Substitutions in a minibinder against a bacterial PqqD family protein

The binder covers a patch of a bacterial PqqD family protein made up of a few strands, their adjoining loops and the sides of nearby helices. It is a 68-residue minibinder with three helices and a long loop between the first two. Every structure and every shift in binding described here comes from computation, not from experiment.

Target sequence: MPEIDNKFRPISNDNILFKPLSDGAILFEPDSEVVHTLNPSAAYIWIHCDGNHTISDIITLIKKNFSEFELQPKDAVNSIIKEFQALGLVSSE

Starting binder sequence: NMEYDYLIRKFRGGGMGEPMTIEEAKELLELAKRLLKEFKKEGDPEKEDMVKELENMVEDLEEVLALQ

The predicted pose of the binder on its target:
Amino acid sequence: MPEIDNKFRPISNDNILFKPLSDGAILFEPDSEVVHTLNPSAAYIWIHCDGNHTISDIITLIKKNFSEFELQPKDAVNSIIKEFQALGLVSSE
Amino acid sequence: NMEYDYLIRKFRGGGMGEPMTIEEAKELLELAKRLLKEFKKEGDPEKEDMVKELENMVEDLEEVLALQ
Repeated sequence: MPEIDNKFRPISNDNILFKPLSDGAILFEPDSEVVHTLNPSAAYIWIHCDGNHTISDIITLIKKNFSEFELQPKDAVNSIIKEFQALGLVSSE
Repeated sequence: NMEYDYLIRKFRGGGMGEPMTIEEAKELLELAKRLLKEFKKEGDPEKEDMVKELENMVEDLEEVLALQ
């Protein structure tokens, strides 16, 4: 999927609440009262969806910090970001 | 342990779990509390990791519900 690639800088929507948990985190959409659970690497990806990191930047960070748990970091980052987009949780800069 | 496996799948699934409503979170909390009480009553040392995980899930679900 080349259109979600290393030039895209995802930005989380301001109305989404992020709550760290004992393992990972949740995202809460207050208007719809929907909760999304995130594992630790997905939570880490979320906090870097700040408009200041490209997909390539995020992949590099995952390789450094989750190498033991993410055998396919590029695929993991791309899949999570795609899901965030599909659910309306992030936008493009 | 079918109910425990269900809880883990819904709340601790890999990557991103399926979206849930606040009402579903309430149901998961009640299930987790019931299982925690039952496993503690059994006192099976082989289930101590599951008890710990259930304690963490109850705490986390209570924090989710406090977001309202």

All substitutions are in the binder, and each design is made from the running best and compared with it. The starting binder holds that place at the outset.

The first design combines p.Gly15Phe, p.Met16Phe and p.Leu67Glu. In the loop, Gly15 makes a backbone hydrogen bond with target Asn39, and Met16 lies against target His36, Leu38, Glu83, Phe84 and Leu87. Leu67, on helix 3, touches target Phe28. The design ranks far lower, and the binder can no longer be placed reliably. Two rings may crowd the loop, or the charge may sit badly beside Phe28.

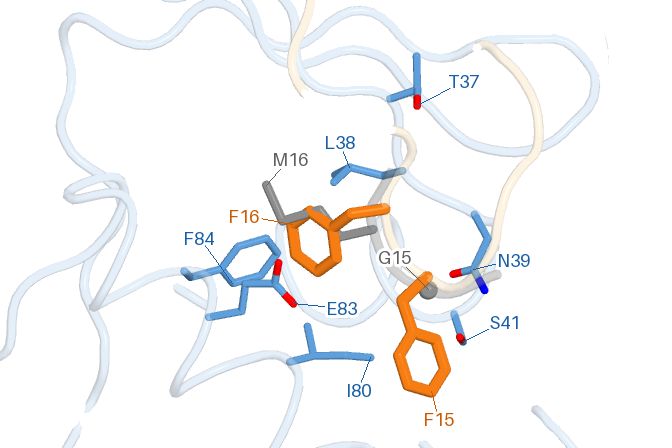
Binder p.Met16Phe and p.Gly15Phe near target Leu38, Asn39, Glu83 and Phe84, with old side chains gray, new ones orange and target residues blue. Dashes in these pictures mark polar contacts in a single prediction; the text follows the consensus of the predictions, so the two can differ.

Next come p.Asp60Ser, p.Glu63Arg and p.Leu67Arg, all on helix 3. Asp60 touches target Leu21 and hydrogen-bonds to Ser22, Glu63 forms a salt bridge with target Lys19, and Leu67 meets target Phe28. The modelled interface deteriorates. Ser60 only grazes the target, Arg63 rests on Leu21, and Arg67 approaches Lys19, so lost contact and charge repulsion may both contribute.

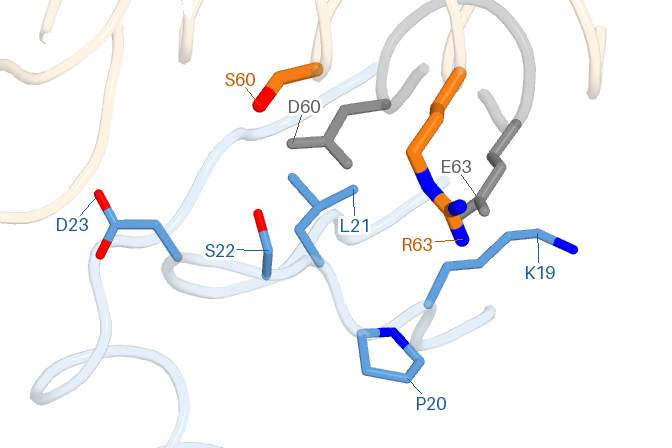
Binder p.Asp60Ser and p.Glu63Arg near target Lys19, Leu21 and Ser22.

With p.Val64Ile, a helix 3 residue lying on target Ile26 and Val35 gains a carbon. Predicted binding is essentially unchanged, and the substitution is not kept. Ile64 has the same partners, which suggests that this nonpolar patch accepts either branched side chain.

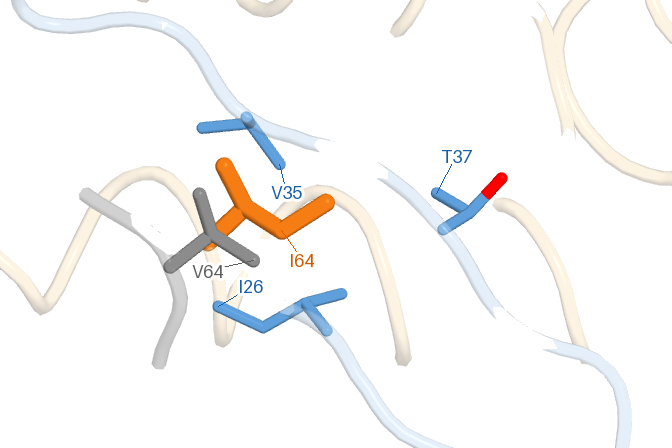
Binder p.Val64Ile beside target Ile26 and Val35.

The substitution p.Glu63Trp replaces the glutamate paired with target Lys19. This is expected to be a weaker binder. Trp63 still touches the lysine but cannot form a salt bridge, and binder Asp60 loses its bond to the backbone of target Ser22. Either the missing charge or the added bulk could be responsible.

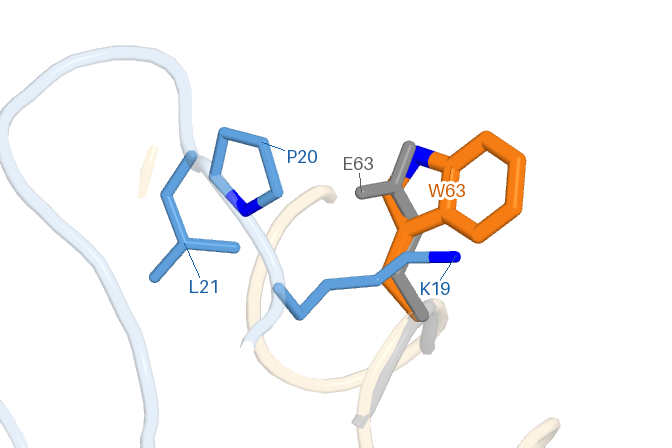
Binder p.Glu63Trp near target Lys19 and Leu21.

Another design joins p.Arg12Phe, p.Pro19Leu and p.Glu63Tyr. Loop residue Arg12 hydrogen-bonds to target Ser22, Pro19 sits against target His36, and Glu63 pairs with target Lys19. The combination is predicted to diminish binding sharply. No dependable arrangement of the complex emerges, so contacts cannot explain the result, although removing proline might loosen the loop.

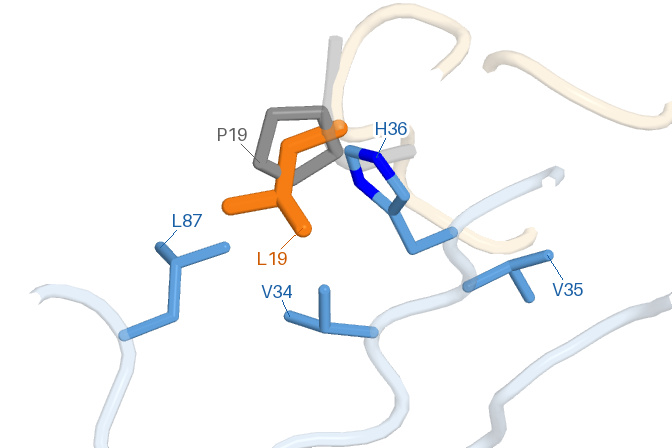
Binder p.Pro19Leu near target Val34, Val35 and His36.

Side-chain length changes in p.Ile22Val, p.Asp60Glu and p.Glu63Asp. Ile22, on helix 2, touches target Phe28, while Asp60 bonds to target Ser22 and Glu63 to target Lys19. This design ranks lower. Val22 keeps Phe28 and adds a backbone bond with target Glu33, but Glu60 loses the Ser22 bonds and Asp63 the salt bridge. Preserving charge does not necessarily preserve the geometry of a polar contact.

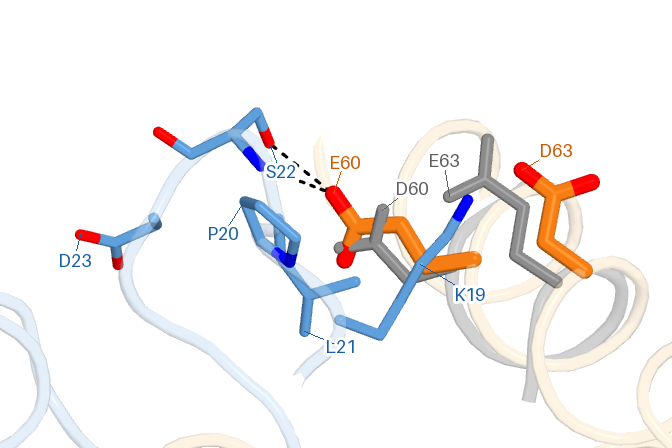
Binder p.Asp60Glu and p.Glu63Asp near target Lys19, Leu21 and Ser22.

In p.Gly15Pro, a rigid residue replaces the glycine whose backbone bonds to target Asn39. The ranking hardly moves, and glycine stays. Pro15 retains that bond and reaches target Ile80, while binder Asp60 loses its bonds to target Ser22. Gains and losses may cancel, but the loop evidently tolerates something other than glycine here.

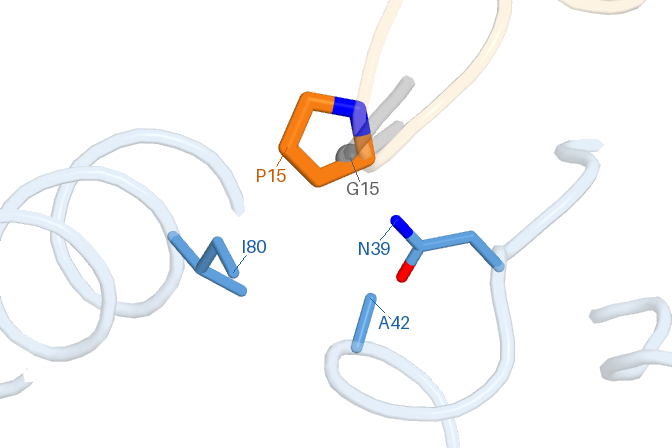
Binder p.Gly15Pro near target Asn39, Ala42 and Ile80.

The substitution p.Glu63Ala trims the partner of target Lys19 to a methyl group. Predicted binding holds steady, and the running best stands. Ala63 merely brushes target Lys19 and Leu21. The salt bridge therefore seems dispensable, and the earlier tryptophan more likely suffered from its bulk.

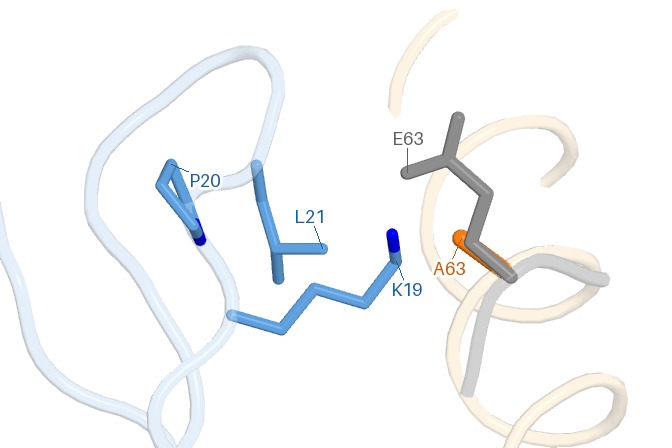
Binder p.Glu63Ala near target Lys19 and Leu21.

Next, p.Pro19Trp, p.Ile22Val and p.Asn56Ala alter residues that touch target His36, Phe28 and Ser22, respectively. A weaker binder is expected. Trp19 extends to target Val34 and Val22 adds target Glu33, while Ala56 scarcely reaches Ser22. The backbone bond to target Thr37 passes from binder Gly17 to Glu18, hinting at a costly shift of the loop.

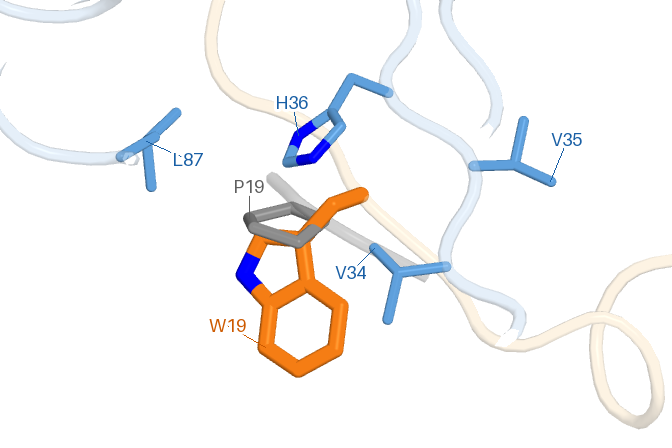
Binder p.Pro19Trp near target Val34, Val35 and His36.

With p.Met20Phe, an aromatic residue replaces a loop methionine that lies on target Val35 and shares a backbone bond with it. The modelled interface improves, and this becomes the running best. Phe20 keeps both interactions and also covers target Thr37. Binder Lys10 gains a backbone hydrogen bond to Thr37, and Met16 reaches target Ile80. The flat, rigid ring probably fills the space over the strand better than a flexible chain.

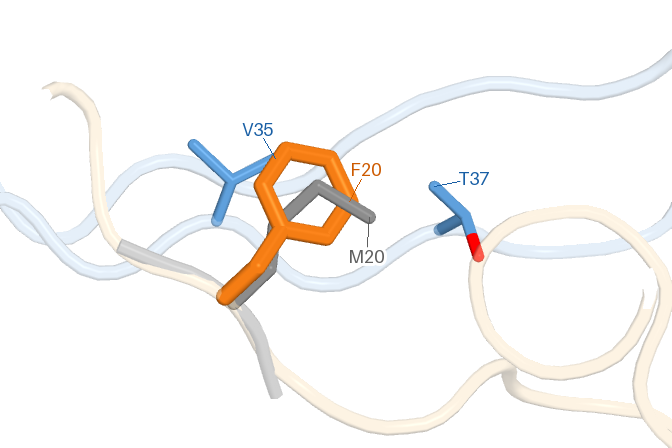
Binder p.Met20Phe beside target Val35 and Thr37.

On this background comes p.Ile22Leu. Ile22 now touches target Phe28 and Glu33 and has a backbone bond with the latter. The design ranks about level, so isoleucine remains. Leu22 reproduces these contacts, suggesting that the position of the branch matters little.

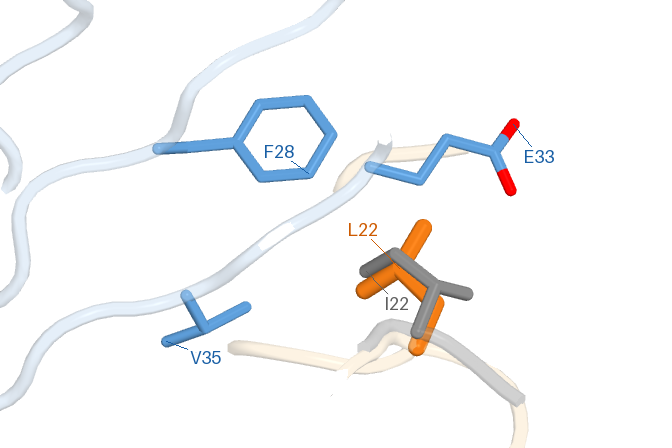
Binder p.Ile22Leu near target Phe28, Glu33 and Val35.

The following design carries p.Pro19Asp, p.Phe20Met and p.Glu63Ile. Pro19 touches target His36, Phe20 covers target Val35 and Thr37, and Glu63 meets target Leu21 and pairs with Lys19. Together they are predicted to diminish binding. Asp19 hydrogen-bonds to His36 and Ile63 keeps its neighbours without the salt bridge, but Met20 gives up Thr37. Undoing the phenylalanine's gain plausibly accounts for part of the decline.

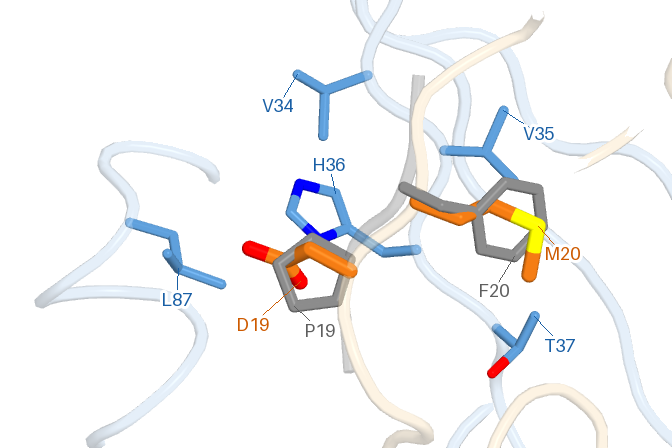
Binder p.Phe20Met and p.Pro19Asp near target Val34, Val35, His36 and Thr37.

Smaller nonpolar residues enter with p.Phe11Ile, p.Phe20Leu and p.Ile22Val. Phe11, on helix 1, rests on target Thr37, Phe20 on target Val35 and Thr37, and Ile22 on target Phe28 and Glu33. The modelled interface deteriorates greatly. Ile11 and Leu20 are left with hydrogen bonds involving the backbone, and Val22 hardly reaches Glu33. Those bonds alone seem unable to make up for the lost side-chain packing.

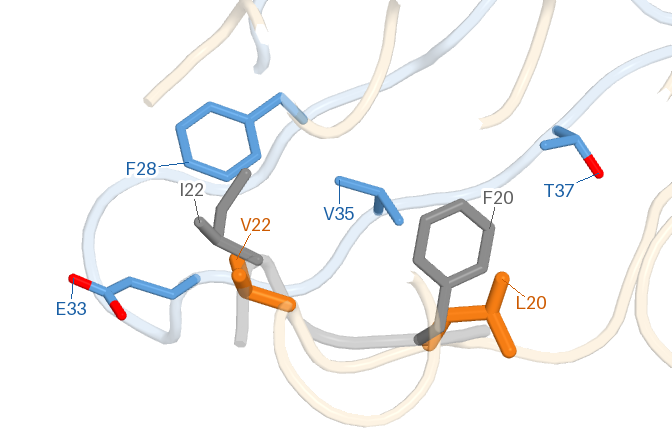
Binder p.Phe20Leu and p.Ile22Val near target Phe28, Glu33, Val35 and Thr37.

Then come p.Arg12Val, p.Phe20Lys and p.Leu67Phe. Arg12 by now only skims target Asp23, Phe20 spans target Val35 and Thr37, and Leu67 touches target Phe28. The result is expected to be a much weaker binder. Val12 contributes little contact, Lys20 keeps Val35 and hydrogen-bonds to Thr37, and Phe67 spreads over target Leu17, Lys19, Ile26 and Phe28. Placing a charge where the ring sat may outweigh these additions, though no substitution is isolated.

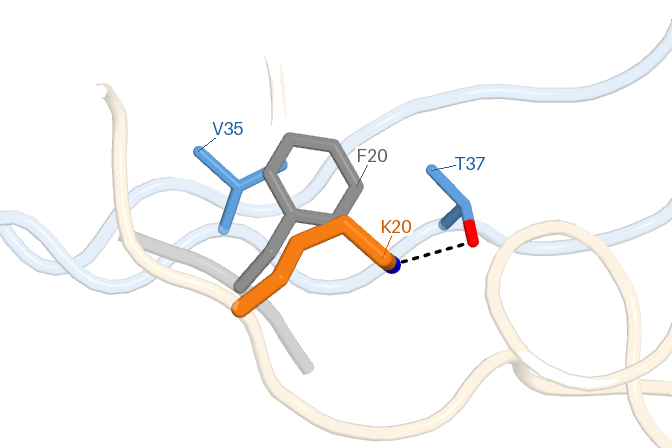
Binder p.Phe20Lys beside target Val35 and Thr37.

Another design combines p.Arg12Asp, p.Glu48Ala and p.Val64Ile. Arg12 grazes target Asp23, Glu48 on helix 3 has no lasting target contact, and Val64 lies on target Ile26 and Val35. This set is predicted to boost binding, and all three are carried forward. Ile64 keeps the same partners, while Asp12 and Ala48 stay clear of the target. Binder Ile22 gains target Val35 and Glu63 bonds to target Ser22, but Leu67 leaves target Phe28. Since p.Val64Ile alone made little difference earlier, the contacts identify no clear cause.

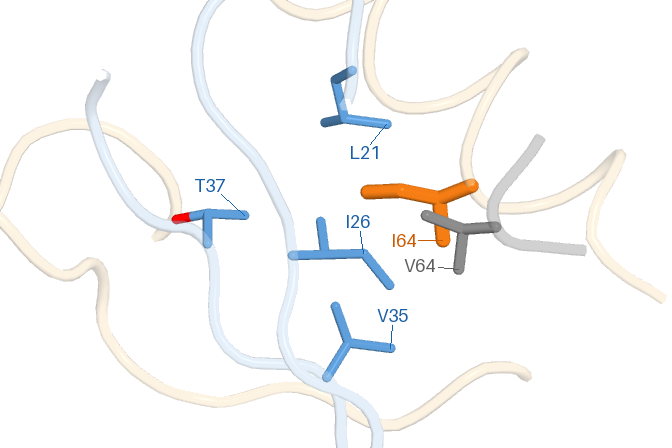
Binder p.Val64Ile near target Leu21, Ile26 and Val35.

In p.Gly17Ser, a side chain is added to the loop glycine whose backbone hydrogen-bonds with target Thr37. The design ranks far lower. Ser17 touches Thr37 and bonds to it through its hydroxyl, yet binder Lys10 loses its bond to Thr37, and the recent contacts of Ile22 with target Val35 and Glu63 with target Ser22 disappear. The position probably needs the small size or backbone freedom of glycine.

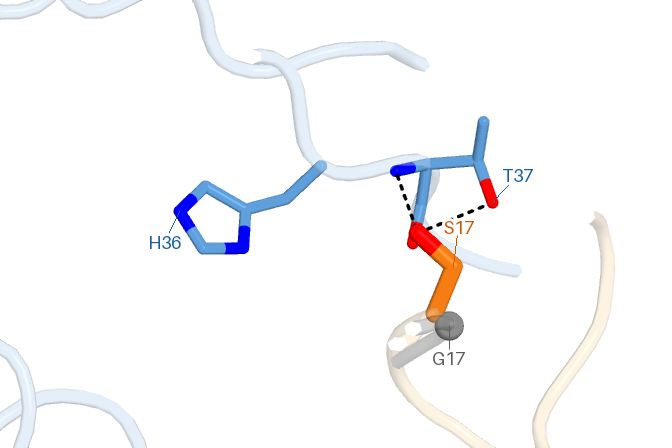
Binder p.Gly17Ser beside target His36 and Thr37.

The substitution p.Lys41Ala shortens a helix 2 residue with no persistent target contact. The modelled interface is neither better nor worse, and lysine is retained. Ala41 also makes no stable contact, consistent with a position outside the interface.

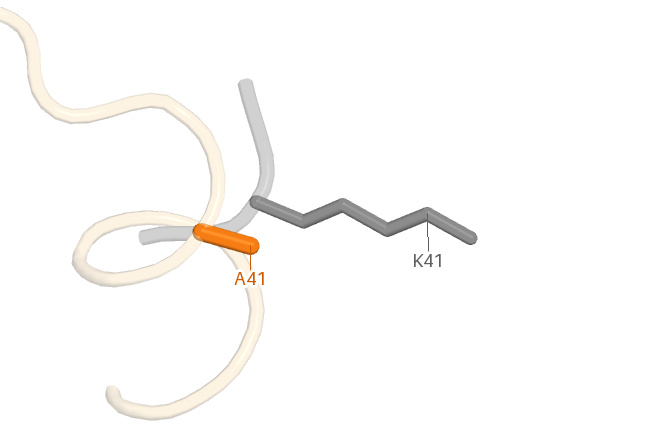
Binder p.Lys41Ala, with no target residue close enough to be drawn.

Next are p.Phe11Met, p.Phe20Ala and p.Glu63Asp. Both phenylalanines touch target Thr37, Phe20 also covers target Val35, and Glu63 lies on target Leu21 while bonding to Ser22. Predicted binding is greatly diminished. Met11 still reaches Thr37, but Ala20 keeps only its backbone bond and Asp63 falls short of Ser22. Lost packing at position 20 is a likely contributor, as every design that removes this ring ranks lower, albeit always alongside other substitutions.

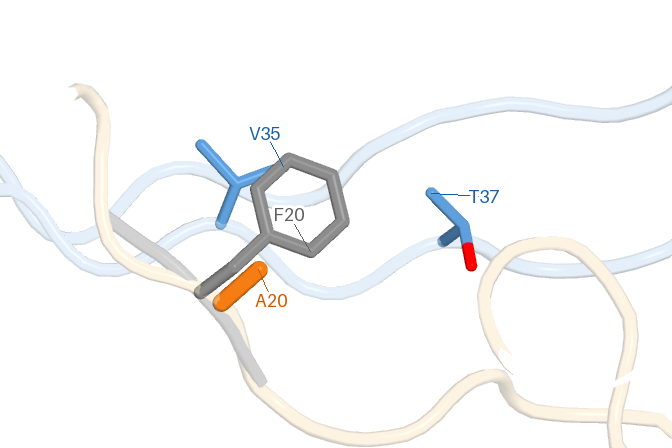
Binder p.Phe20Ala beside target Val35 and Thr37.

Helix 3 receives p.Glu55Lys, p.Asp60Leu and p.Glu62Lys. Neither glutamate has a steady target contact, and Asp60 now touches only target Leu21. This is expected to be a stronger binder and becomes the running best. Leu60 lies against target Leu21 and Asp23, binder Asn56 bonds to Asp23, and Glu63 settles against target Ser22. Leucine plausibly suits Leu21 better than an acid that has lost its hydrogen bonds. The lysines make no lasting contact but could ease repulsion from the acidic target, so the credit cannot be divided.

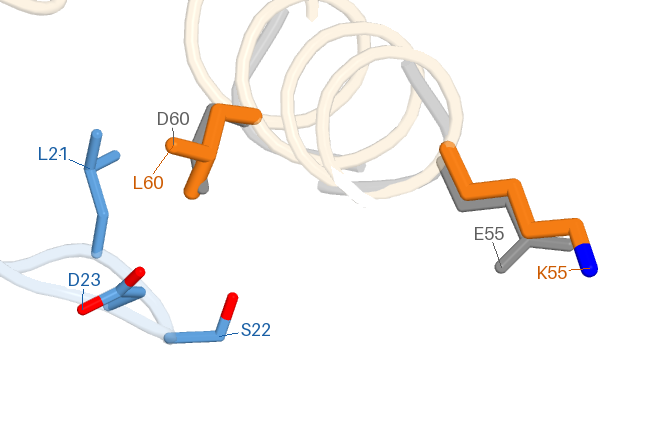
Binder p.Asp60Leu and p.Glu55Lys, with target Leu21, Ser22 and Asp23.

That design is the best overall, ranking far higher than the start with a confidently predicted interface. It carries p.Arg12Asp, p.Met20Phe, p.Glu48Ala, p.Glu55Lys, p.Asp60Leu, p.Glu62Lys and p.Val64Ile.

Final binder sequence: NMEYDYLIRKFDGGGMGEPFTIEEAKELLELAKRLLKEFKKEGDPEKADMVKELKNMVELLKEILALQ

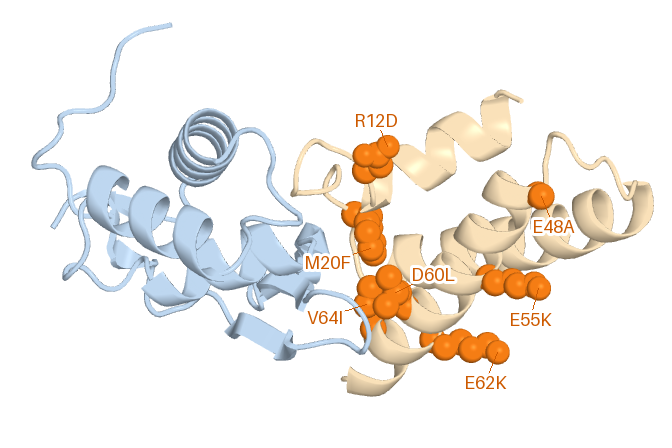
The whole final complex, with the target pale blue, the binder pale orange and side chains that differ from the start shown as orange spheres.

The predictions favor a binder that follows the target strand from Glu33 to the adjoining Asn39, with backbone hydrogen bonds from binder positions 15, 17, 20 and 22. The clearest preferences are glycine at 17 and phenylalanine at 20, over target Val35 and Thr37. Position 15 accepts glycine or proline, and position 22 isoleucine or leucine. Binder Phe11, Met16 and Pro19 supply nonpolar packing and are reasonable to retain, although none was varied alone.

On helix 3, the predictions favor aliphatic residues facing target Leu21, Ile26 and Val35: valine or isoleucine at 64 and, less certainly, leucine at 60 and 67. Binder Glu63 ends up bonded to target Ser22, but its original salt bridge appears optional. They disfavor serine at 17 and tryptophan at 63 and, on evidence from combined substitutions, smaller or charged residues at 20 and a positive charge near target Lys19.